# Side-chain replacements in an antibody Fv against a VapB-type antitoxin

The target was a VapB-type antitoxin from Acidianus.

Target sequence (residues carry no prefix): MKIKIWKEWYDILLKLSKDKRTTLEELIKEIMKTKDCINLPRVNTSKKKEINLNLNYTEKEVLERIEKFLFCD

Starting Fv (heavy chain H: and light chain L:, each numbered sequentially): VH: EVQLVQSGAEVKKPGESLKISCKGSGYPFTDSNDGWVRQMPGKGLEWMGIINNYYSYARYSPSFQGQVTISADKSITTAYLQWSSLKASDTAMYYCARWRRGGDLRFDYWGQGTLVTVSS VL: DIVMTQTPLSSPVTLGQPASISCRSSQSLLNSNGNNYLSWLQQRPGQPPRLLIYKASNRDSGVPDRFSGSGAGTDFTLKISRVEAEDVGVYYCMQLYQVPLTFGGGTKVEIK

This is the structural model for those sequences.
């Protein structure tokens, strides 16, 4: 599936995946399975990045869960 | 009881390295973020950056990006702020503060501060 | 970056009288969830900052009820209904809406 995500959110997730020594797709898959969150401060968003994921969710479901994971709000 | 205890005052020369610490206790350390704040003598507060203690993921103010390193060691519930090469302009008080995971977006507990003096 | 502007710079107050401190942000701090991510901090002489108010109007645990916060969007106010000697210090607003997190320039409250 394709999703359009804020580049700033993508950069955070990419950094986290590298620090956990996993892929971005595997990190997002794990995020979708949990209700955990990391409560980062929000970031200024300017442009979106398109990414391809092998997941069985809608774009809306993925983006909403990523937002809750990053910011806990 | 929640406490943040910072390492003691430092007197350094320009060009020297330094690592100061902030030890948290009385709460699950990995359930929090630690922020670092600078206060130059007679001046206001400046946010330097924040680290998520579970993922060890740090975010920096643009003014401090590349100037300092923020890290954490969850085995001893301690966050760190470090410089590879100090400048006289780094003379300031440095505070750590806790940002609780899943909380209401606030720095609710603050360390006592670490005074860093850099002079030739 | 969100610029936080505090007024006044200094607030000399007669003991027992009210004080009012203003904080204005260059952008709205109102999140889509209805919360304004604005905190007020107190720094007594020689001490670290202490949280007073979070999300514009919520007092932190142990903060006396003479402290109150109000406002929304870009305009916020901290009020001290009756200033006591222990309230001497510098007060800062701080936005936690987005990185970089930023502070106001501070307001010194002192007894005249």
């Amino acid at each position: 599936m394709k999703i359009k995500i804020w580049k700033e959110w993508y950069d955070i997730l990419l950094k986290l995946s590298k620090d956990k020594r996993t892929t971005l797709e595997e990190l997002i898959k794990e995020i979708m399975k949990t209700k955990d969150c990391i409560n980062l401060p929000r970031v200024n968003t300017s442009k979106k990045k398109e990414i391809n994921l092998n997941l069985n969710y809608t774009e809306k479901e993925v983006l909403e869960r990523i937002e809750k994971f990053l910011f806990c709000d | 009881e929640v406490q943040l205890v910072q390492s003691g005052a430092e007197v350094k020369k320009p060009g020297e390295s330094l690592k100061i610490s902030c030890k948290g206790s009385g709460y699950p350390f990995t359930d929090s973020n630690d922020g670092w704040v600078r206060q130059m003598p007679g001046k206001g507060l400046e946010w330097m950056g924040i680290i998520n203690n579970y993922y060890s993921y740090a975010r920096y103010s643009p003014s401090f990006q590349g100037q300092v390193t923020i890290s954490a060691d969850k085995s001893i519930t301690t966050a760190y702020l470090q410089w590879s090469s100090l400048k006289a302009s780094d003379t300031a008080m440095y505070y750590c503060a806790r940002w609780r995971r899943g909380g209401d977006l606030r720095f609710d507990y603050w360390g006592q501060g670490t005074l860093v003096t850099v002079s030739s | 970056d969100i610029v936080m502007t505090q007024t006044p710079l200094s607030s000399p107050v007669t003991l027992g009288q009210p004080a009012s401190i203003s904080c204005r942000s260059s952008q709205s701090l109102l999140n889509s969830n209805g919360n304004n991510y604005l905190s007020w901090l107190q720094q007594r002489p020689g001490q670290p900052p202490r949280l007073l108010i979070y999300k514009a109007s919520n007092r932190d645990s142990g903060v006396p009820d003479r402290f109150s916060g109000s406002g929304a969007g870009t305009d916020f106010t901290l009020k001290i209904s009756r200033v006591e000697a222990e309230d001497v210090g510098v007060y800062y607003c701080m936005q936690l809406y987005q990185v970089p997190l930023t502070f106001g320039g501070g307001t010194k409250v002192e007894i005249k």

All structures and outcomes here were computed, and none was tested by experiment.

## 1. H:G102K and L:Q98V

The first design, carrying H:G102K and L:Q98V, came out far ahead of the starting Fv in the prediction. In CDR-H3, H:Gly102 had only grazed Asn39 and Cys72, whereas lysine lay against Asp36 and formed a salt bridge with it. In CDR-L3, valine kept the glutamine's contact with Arg42 but not those with Val43 and Asn44. Hydrogen bonds also appeared from the H:Gly103 backbone to Asn39 and from L:Asn33 to Asp73. The charge pairing plausibly helped, although neither replacement was tested alone. This design became the parent sequence.

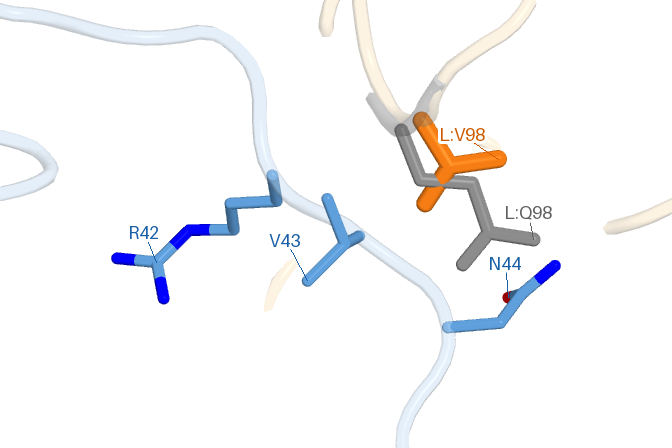
L:Q98V beside Arg42, Val43 and Asn44, with the old side chain gray, the new one orange and target residues blue. Throughout, dashed lines are the polar contacts of just the one model drawn; the text counts only contacts that most of the models share.

## 2. H:Y57P and H:L105I

With H:Y57P and H:L105I, the design ranked worse than the parent sequence. H:Tyr57 in CDR-H2 had rested on Leu40 and the helical residues Ile12, Lys15 and Leu16, a largely nonpolar surface suited to an aromatic ring. Proline made no lasting contact. H:105 was peripheral with either side chain, so the missing ring was the likelier cause.

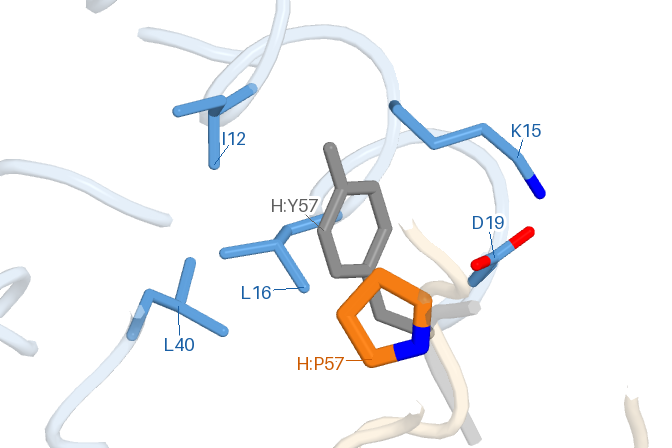
H:Y57P with target residues Ile12, Lys15, Leu16 and Leu40.

## 3. H:N33W and H:W99A

Pairing H:N33W with H:W99A gave a far poorer predicted binder. H:Trp99 in CDR-H3 had hydrogen-bonded to the Asn39 backbone and packed against Pro41, and alanine did neither. In CDR-H1, H:Asn33 had bonded to the backbones of Ile38 and Asn39. Tryptophan there kept the Asn39 bond and reached Leu40, but apparently could not stand in for the ring removed from H:99.

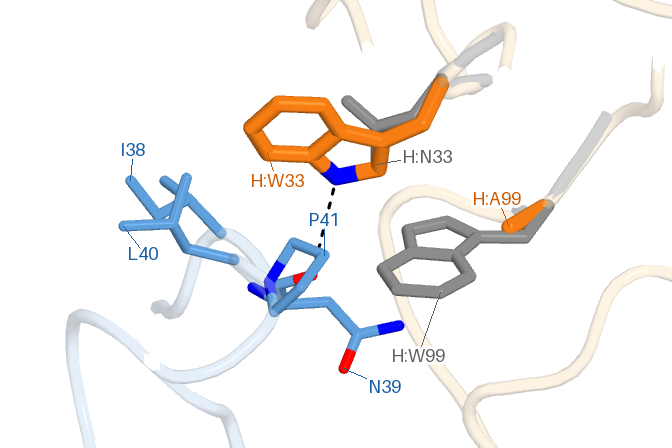
H:N33W and H:W99A near target residues Ile38 to Pro41, with the old binder laid onto the new pose.

## 4. H:N33R and L:Y97N

The replacements H:N33R and L:Y97N were predicted to be strongly deleterious. In the parent sequence, H:Asn33 bonded to the target backbone and L:Tyr97 in CDR-L3 lay against Arg42. The new Fv could not be placed reliably on the target, so no contacts were available to show which replacement mattered.

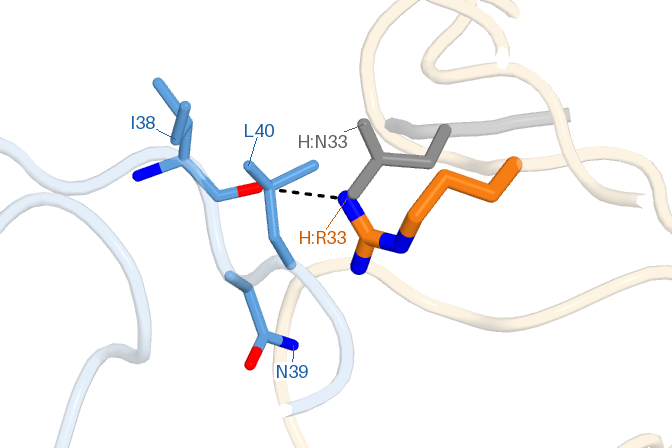
H:N33R with target residues Ile38, Asn39 and Leu40.

## 5. L:N31S and L:Y97P

The design with L:N31S and L:Y97P ranked far worse. L:Asn31 in CDR-L1 had only brushed Arg42, against which L:Tyr97 packed. The modelled binding position was again uncertain. Both this design and the previous one removed L:Tyr97, which suggested, without proving, that it supported the interface.

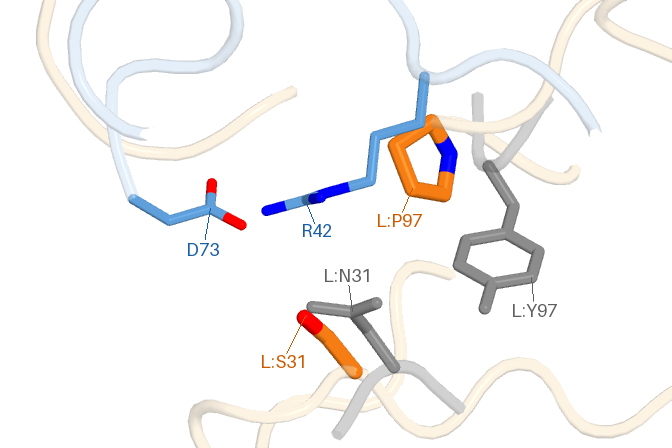
L:Y97P and L:N31S with target residues Arg42 and Asp73.

## 6. H:P28T and H:K102G

Together, H:P28T and H:K102G came out behind in the prediction. Neither proline nor threonine at H:28 in CDR-H1 engaged the target. Returning H:102 to glycine removed the salt bridge to Asp36 and left only glancing contacts, strengthening the inference that lysine had contributed in design 1.

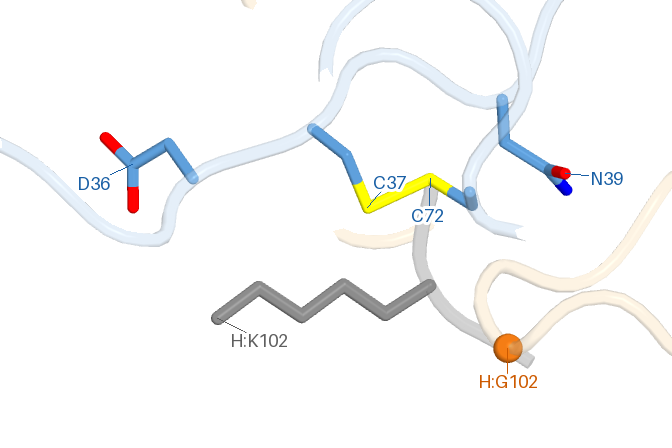
H:K102G with target residues Asp36, Cys37, Asn39 and Cys72.

## 7. H:N33F and H:W99K

Introducing H:N33F and H:W99K produced a much poorer predicted binder. Phenylalanine, whose ring has no polar group, lost the asparagine's bonds to the target backbone. Lysine only skimmed Ile38, giving up the tryptophan's hold on Asn39 and Pro41. The Fv also shifted, drawing H:Tyr55 off Ile38 and H:Tyr57 off Leu16 and Leu40, so the original pair probably helped to position it.

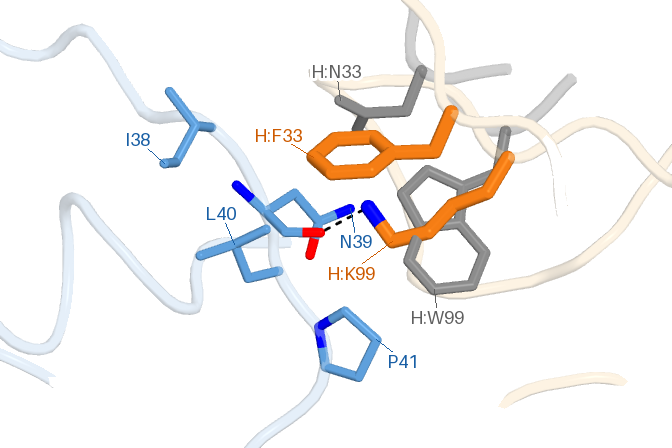
H:W99K and H:N33F with target residues Ile38 to Pro41.

## 8. H:R100S and L:N33D

The combination of H:R100S and L:N33D was predicted to be deleterious. H:100 bonded to Asn39 through its backbone, which serine preserved, but neighbouring H:Arg101 lost its Asp36 salt bridge, Cys37 backbone bond and Ile38 packing. H:Arg100 may therefore have helped shape the loop. In CDR-L1, aspartate lost the asparagine's bond to Asp73, perhaps because like charges repel.

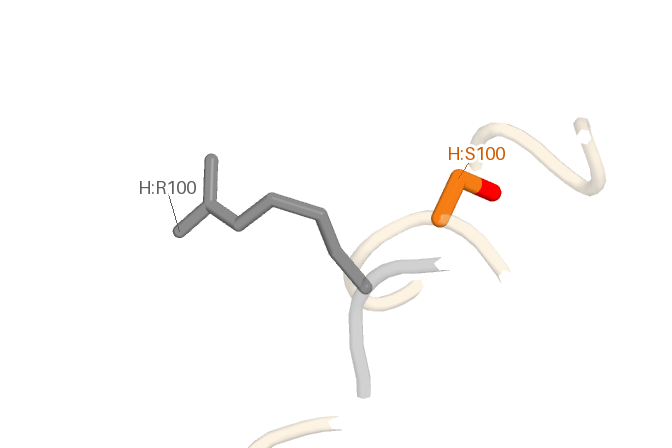
H:R100S with the old binder laid onto the new pose and no target residue near enough to draw.

## 9. H:R59F and L:Y97Q

Carrying H:R59F and L:Y97Q, this design ranked worse. In CDR-H2, phenylalanine packed against Ile12 and Val43, which arginine had scarcely reached. Glutamine, however, kept little of the contact between L:Tyr97 and Arg42, and the bond from L:Asn33 to Asp73 disappeared. Aromatic rings pair well with arginine's flat, charged end, and that loss may have outweighed the added packing.

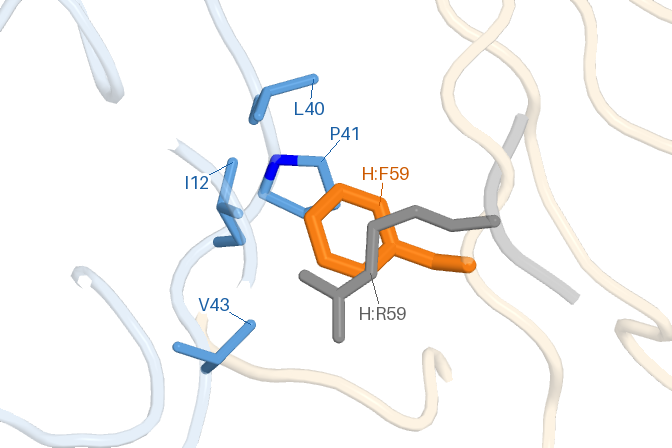
H:R59F with target residues Ile12, Leu40, Pro41 and Val43.

## 10. H:L105Y and L:N35H

H:L105Y with L:N35H was predicted to be about neutral. Unlike the marginal leucine in CDR-H3, tyrosine packed against Asn39 and Phe71 and bonded to the Leu40 and Phe71 backbones. In CDR-L1, histidine lost the bond from L:Asn35 to Asp73, and L:Asn33 also let go of that residue. Gains and losses may have cancelled, and the parent sequence was retained.

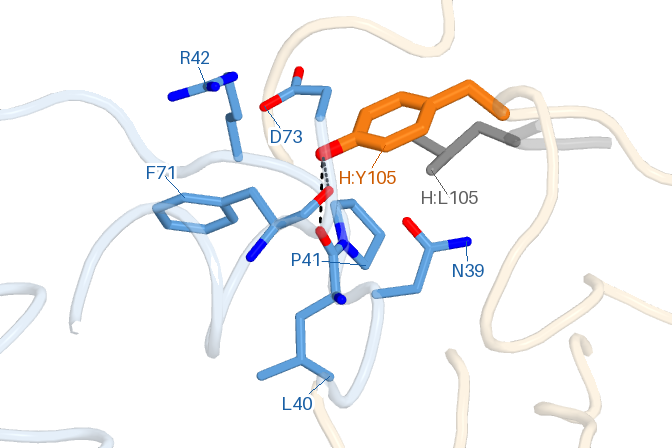
H:L105Y with target residues including Asn39, Leu40 and Phe71.

## 11. H:Y57Q and H:W99L

The prediction placed H:Y57Q with H:W99L far behind the parent sequence. Glutamine kept only Lys15 from the tyrosine's broad patch. Leucine hardly reached Asn39 or Pro41 and lacked the ring NH with which tryptophan donates a hydrogen bond. Both aromatic losses plausibly contributed, but their shares could not be separated.

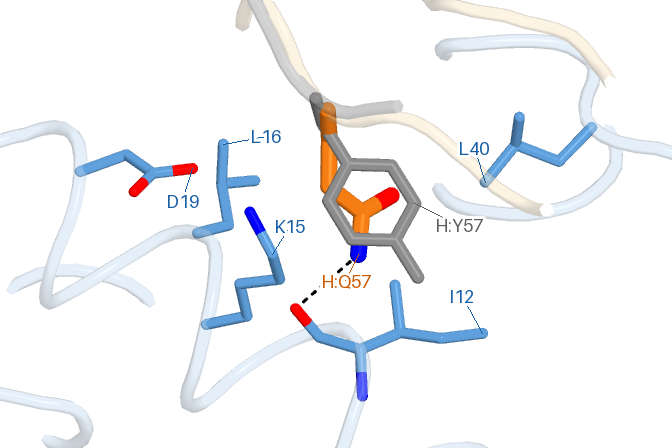
H:Y57Q with target residues Ile12, Lys15, Leu16 and Leu40.

## 12. H:W99M and L:Y37S

With H:W99M and L:Y37S, the Fv was a poorer predicted binder. Methionine merely brushed Asn39, reproducing neither the tryptophan's hydrogen bond nor its Pro41 packing. Serine in CDR-L1 lost the bond that the longer L:Tyr37 had made to Asp73. As with leucine, hydrophobicity alone seemed insufficient at H:99.

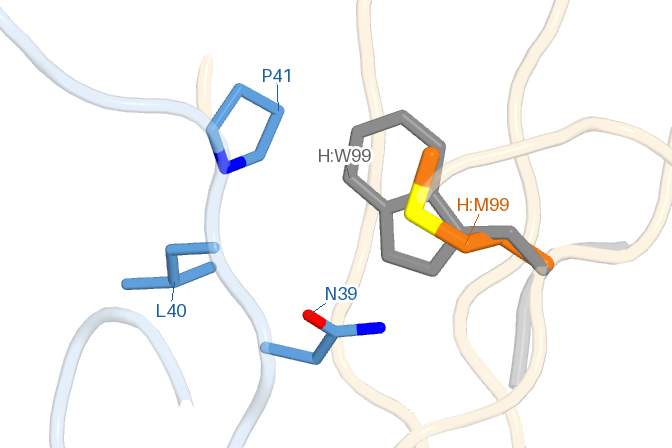
H:W99M with target residues Asn39, Leu40 and Pro41.

## 13. H:R59S and L:V99Q

The design combining H:R59S and L:V99Q ranked better. L:Val99 in CDR-L3 had packed against Pro41 and shared a backbone-to-backbone hydrogen bond with Arg42. Glutamine kept both, and its amide added a bond to the Pro41 backbone. Serine at H:59 gave up only faint contacts. The new bond was a plausible source of the gain, although it was not isolated, and H:Asn33 lost its Asn39 bond while L:Val98 left Arg42. This design became the parent sequence.

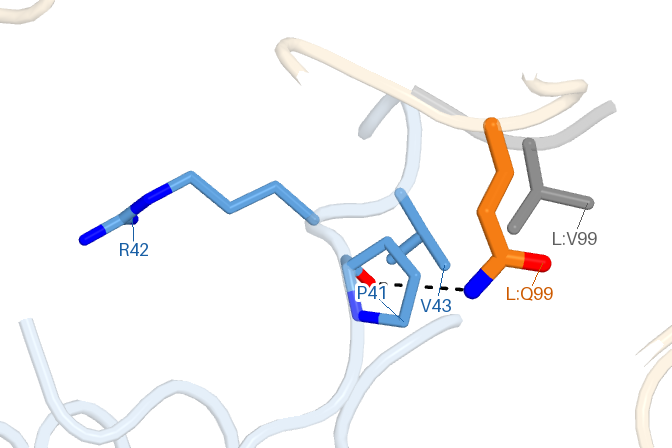
L:V99Q with target residues Pro41, Arg42 and Val43.

## 14. H:N53T and L:Q99L

Against the new parent sequence, H:N53T with L:Q99L ranked far worse. H:53 in CDR-H2 made no stable contact before or after. Leucine packed against Pro41 and Val43 and kept the main-chain bond to Arg42, but lost the glutamine's bond to Pro41. This pointed to a preference for a hydrogen-bond donor at L:99, though an indirect effect of H:N53T remained possible.

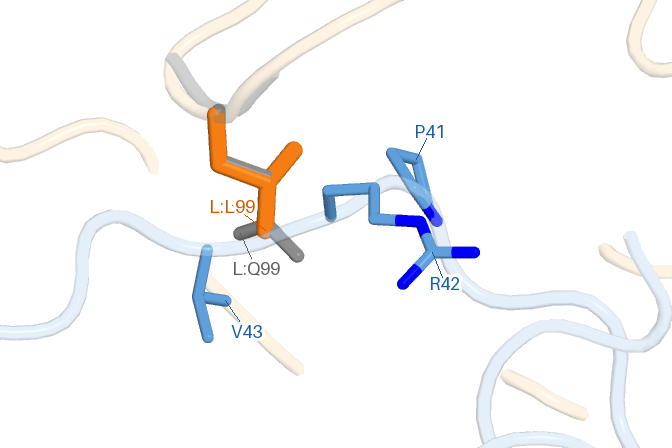
L:Q99L with target residues Pro41, Arg42 and Val43.

## 15. H:N33Y and H:S56K

H:N33Y and H:S56K came out roughly level with the parent sequence in the prediction. Tyrosine preserved the asparagine's bond to the Ile38 backbone and added packing along Ile38, Asn39 and Leu40. At H:56 in CDR-H2, lysine only grazed Asp19, as serine had. H:33 thus seemed able to accept a large side chain that kept the Ile38 bond. Neither replacement was carried forward.

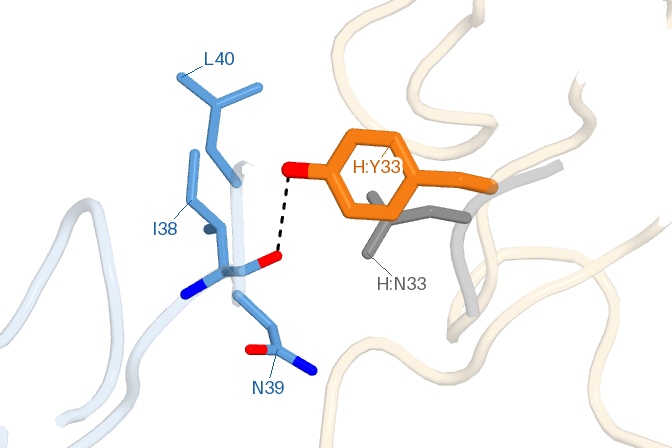
H:N33Y with target residues Ile38, Asn39 and Leu40.

## 16. H:R101Y and L:V98D

The pair H:R101Y and L:V98D was predicted to be strongly deleterious. H:Arg101 had formed a salt bridge with Asp36, bonded to the Cys37 backbone and packed against Cys37 and Ile38, whereas tyrosine made only slight contacts. Aspartate kept the valine's packing on Val43 and Asn44 and added bonds to their backbones. Losing the arginine probably outweighed those bonds, although shielding the aspartate's charge from water may also have been costly.

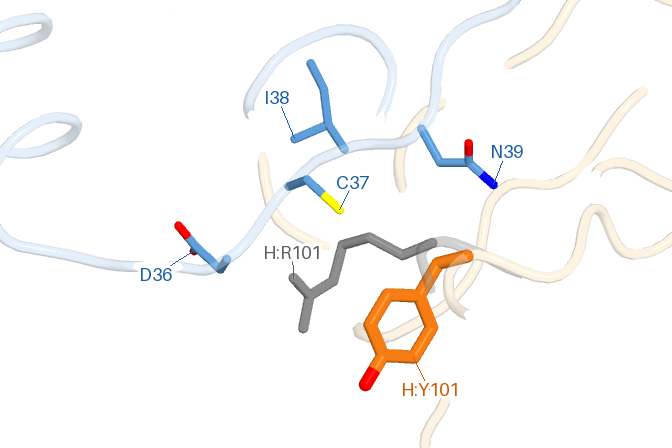
H:R101Y with target residues Asp36 to Asn39.

## The resulting Fv

Design 13 ranked best overall. It carried H:R59S, H:G102K, L:Q98V and L:V99Q, had a confidently modelled interface, and was a far better predicted binder than the starting Fv.

Final sequence: VH: EVQLVQSGAEVKKPGESLKISCKGSGYPFTDSNDGWVRQMPGKGLEWMGIINNYYSYASYSPSFQGQVTISADKSITTAYLQWSSLKASDTAMYYCARWRRKGDLRFDYWGQGTLVTVSS VL: DIVMTQTPLSSPVTLGQPASISCRSSQSLLNSNGNNYLSWLQQRPGQPPRLLIYKASNRDSGVPDRFSGSGAGTDFTLKISRVEAEDVGVYYCMQLYVQPLTFGGGTKVEIK

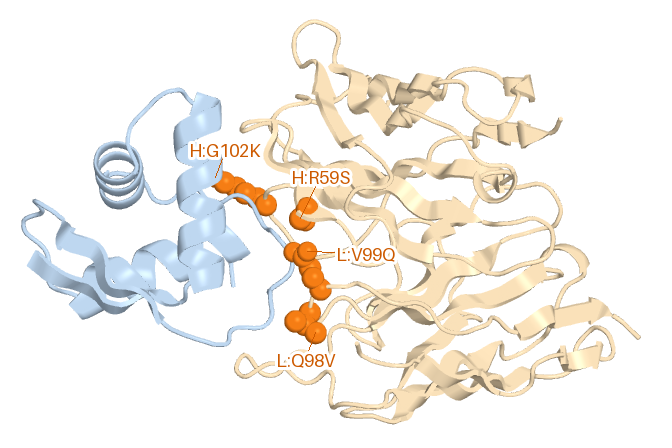
The final complex, with the target pale blue, the binder pale orange and side chains that differ from the start as orange spheres.

## What the predictions favored

The predictions favored a binder that gripped the target loop from Asp36 to Asn44, largely through its backbone. They preferred tryptophan at H:99 for Asn39 and Pro41, glutamine at L:99 for Pro41, and asparagine or tyrosine at H:33 for Ile38. Positive side chains at H:101 and H:102 suited Asp36. H:Tyr57 and the unvaried H:Tyr55 covered the helical surface around Leu16, and every design that removed L:Tyr97 ranked worse.

The changes to avoid were removing the aromatic side chains at H:57, H:99 or L:97, dropping positive charge near Asp36, and trading hydrogen bonds to the target backbone for plain packing. Extra contacts did not by themselves improve predicted binding. Because the replacements came in pairs, each single-position preference remained an inference.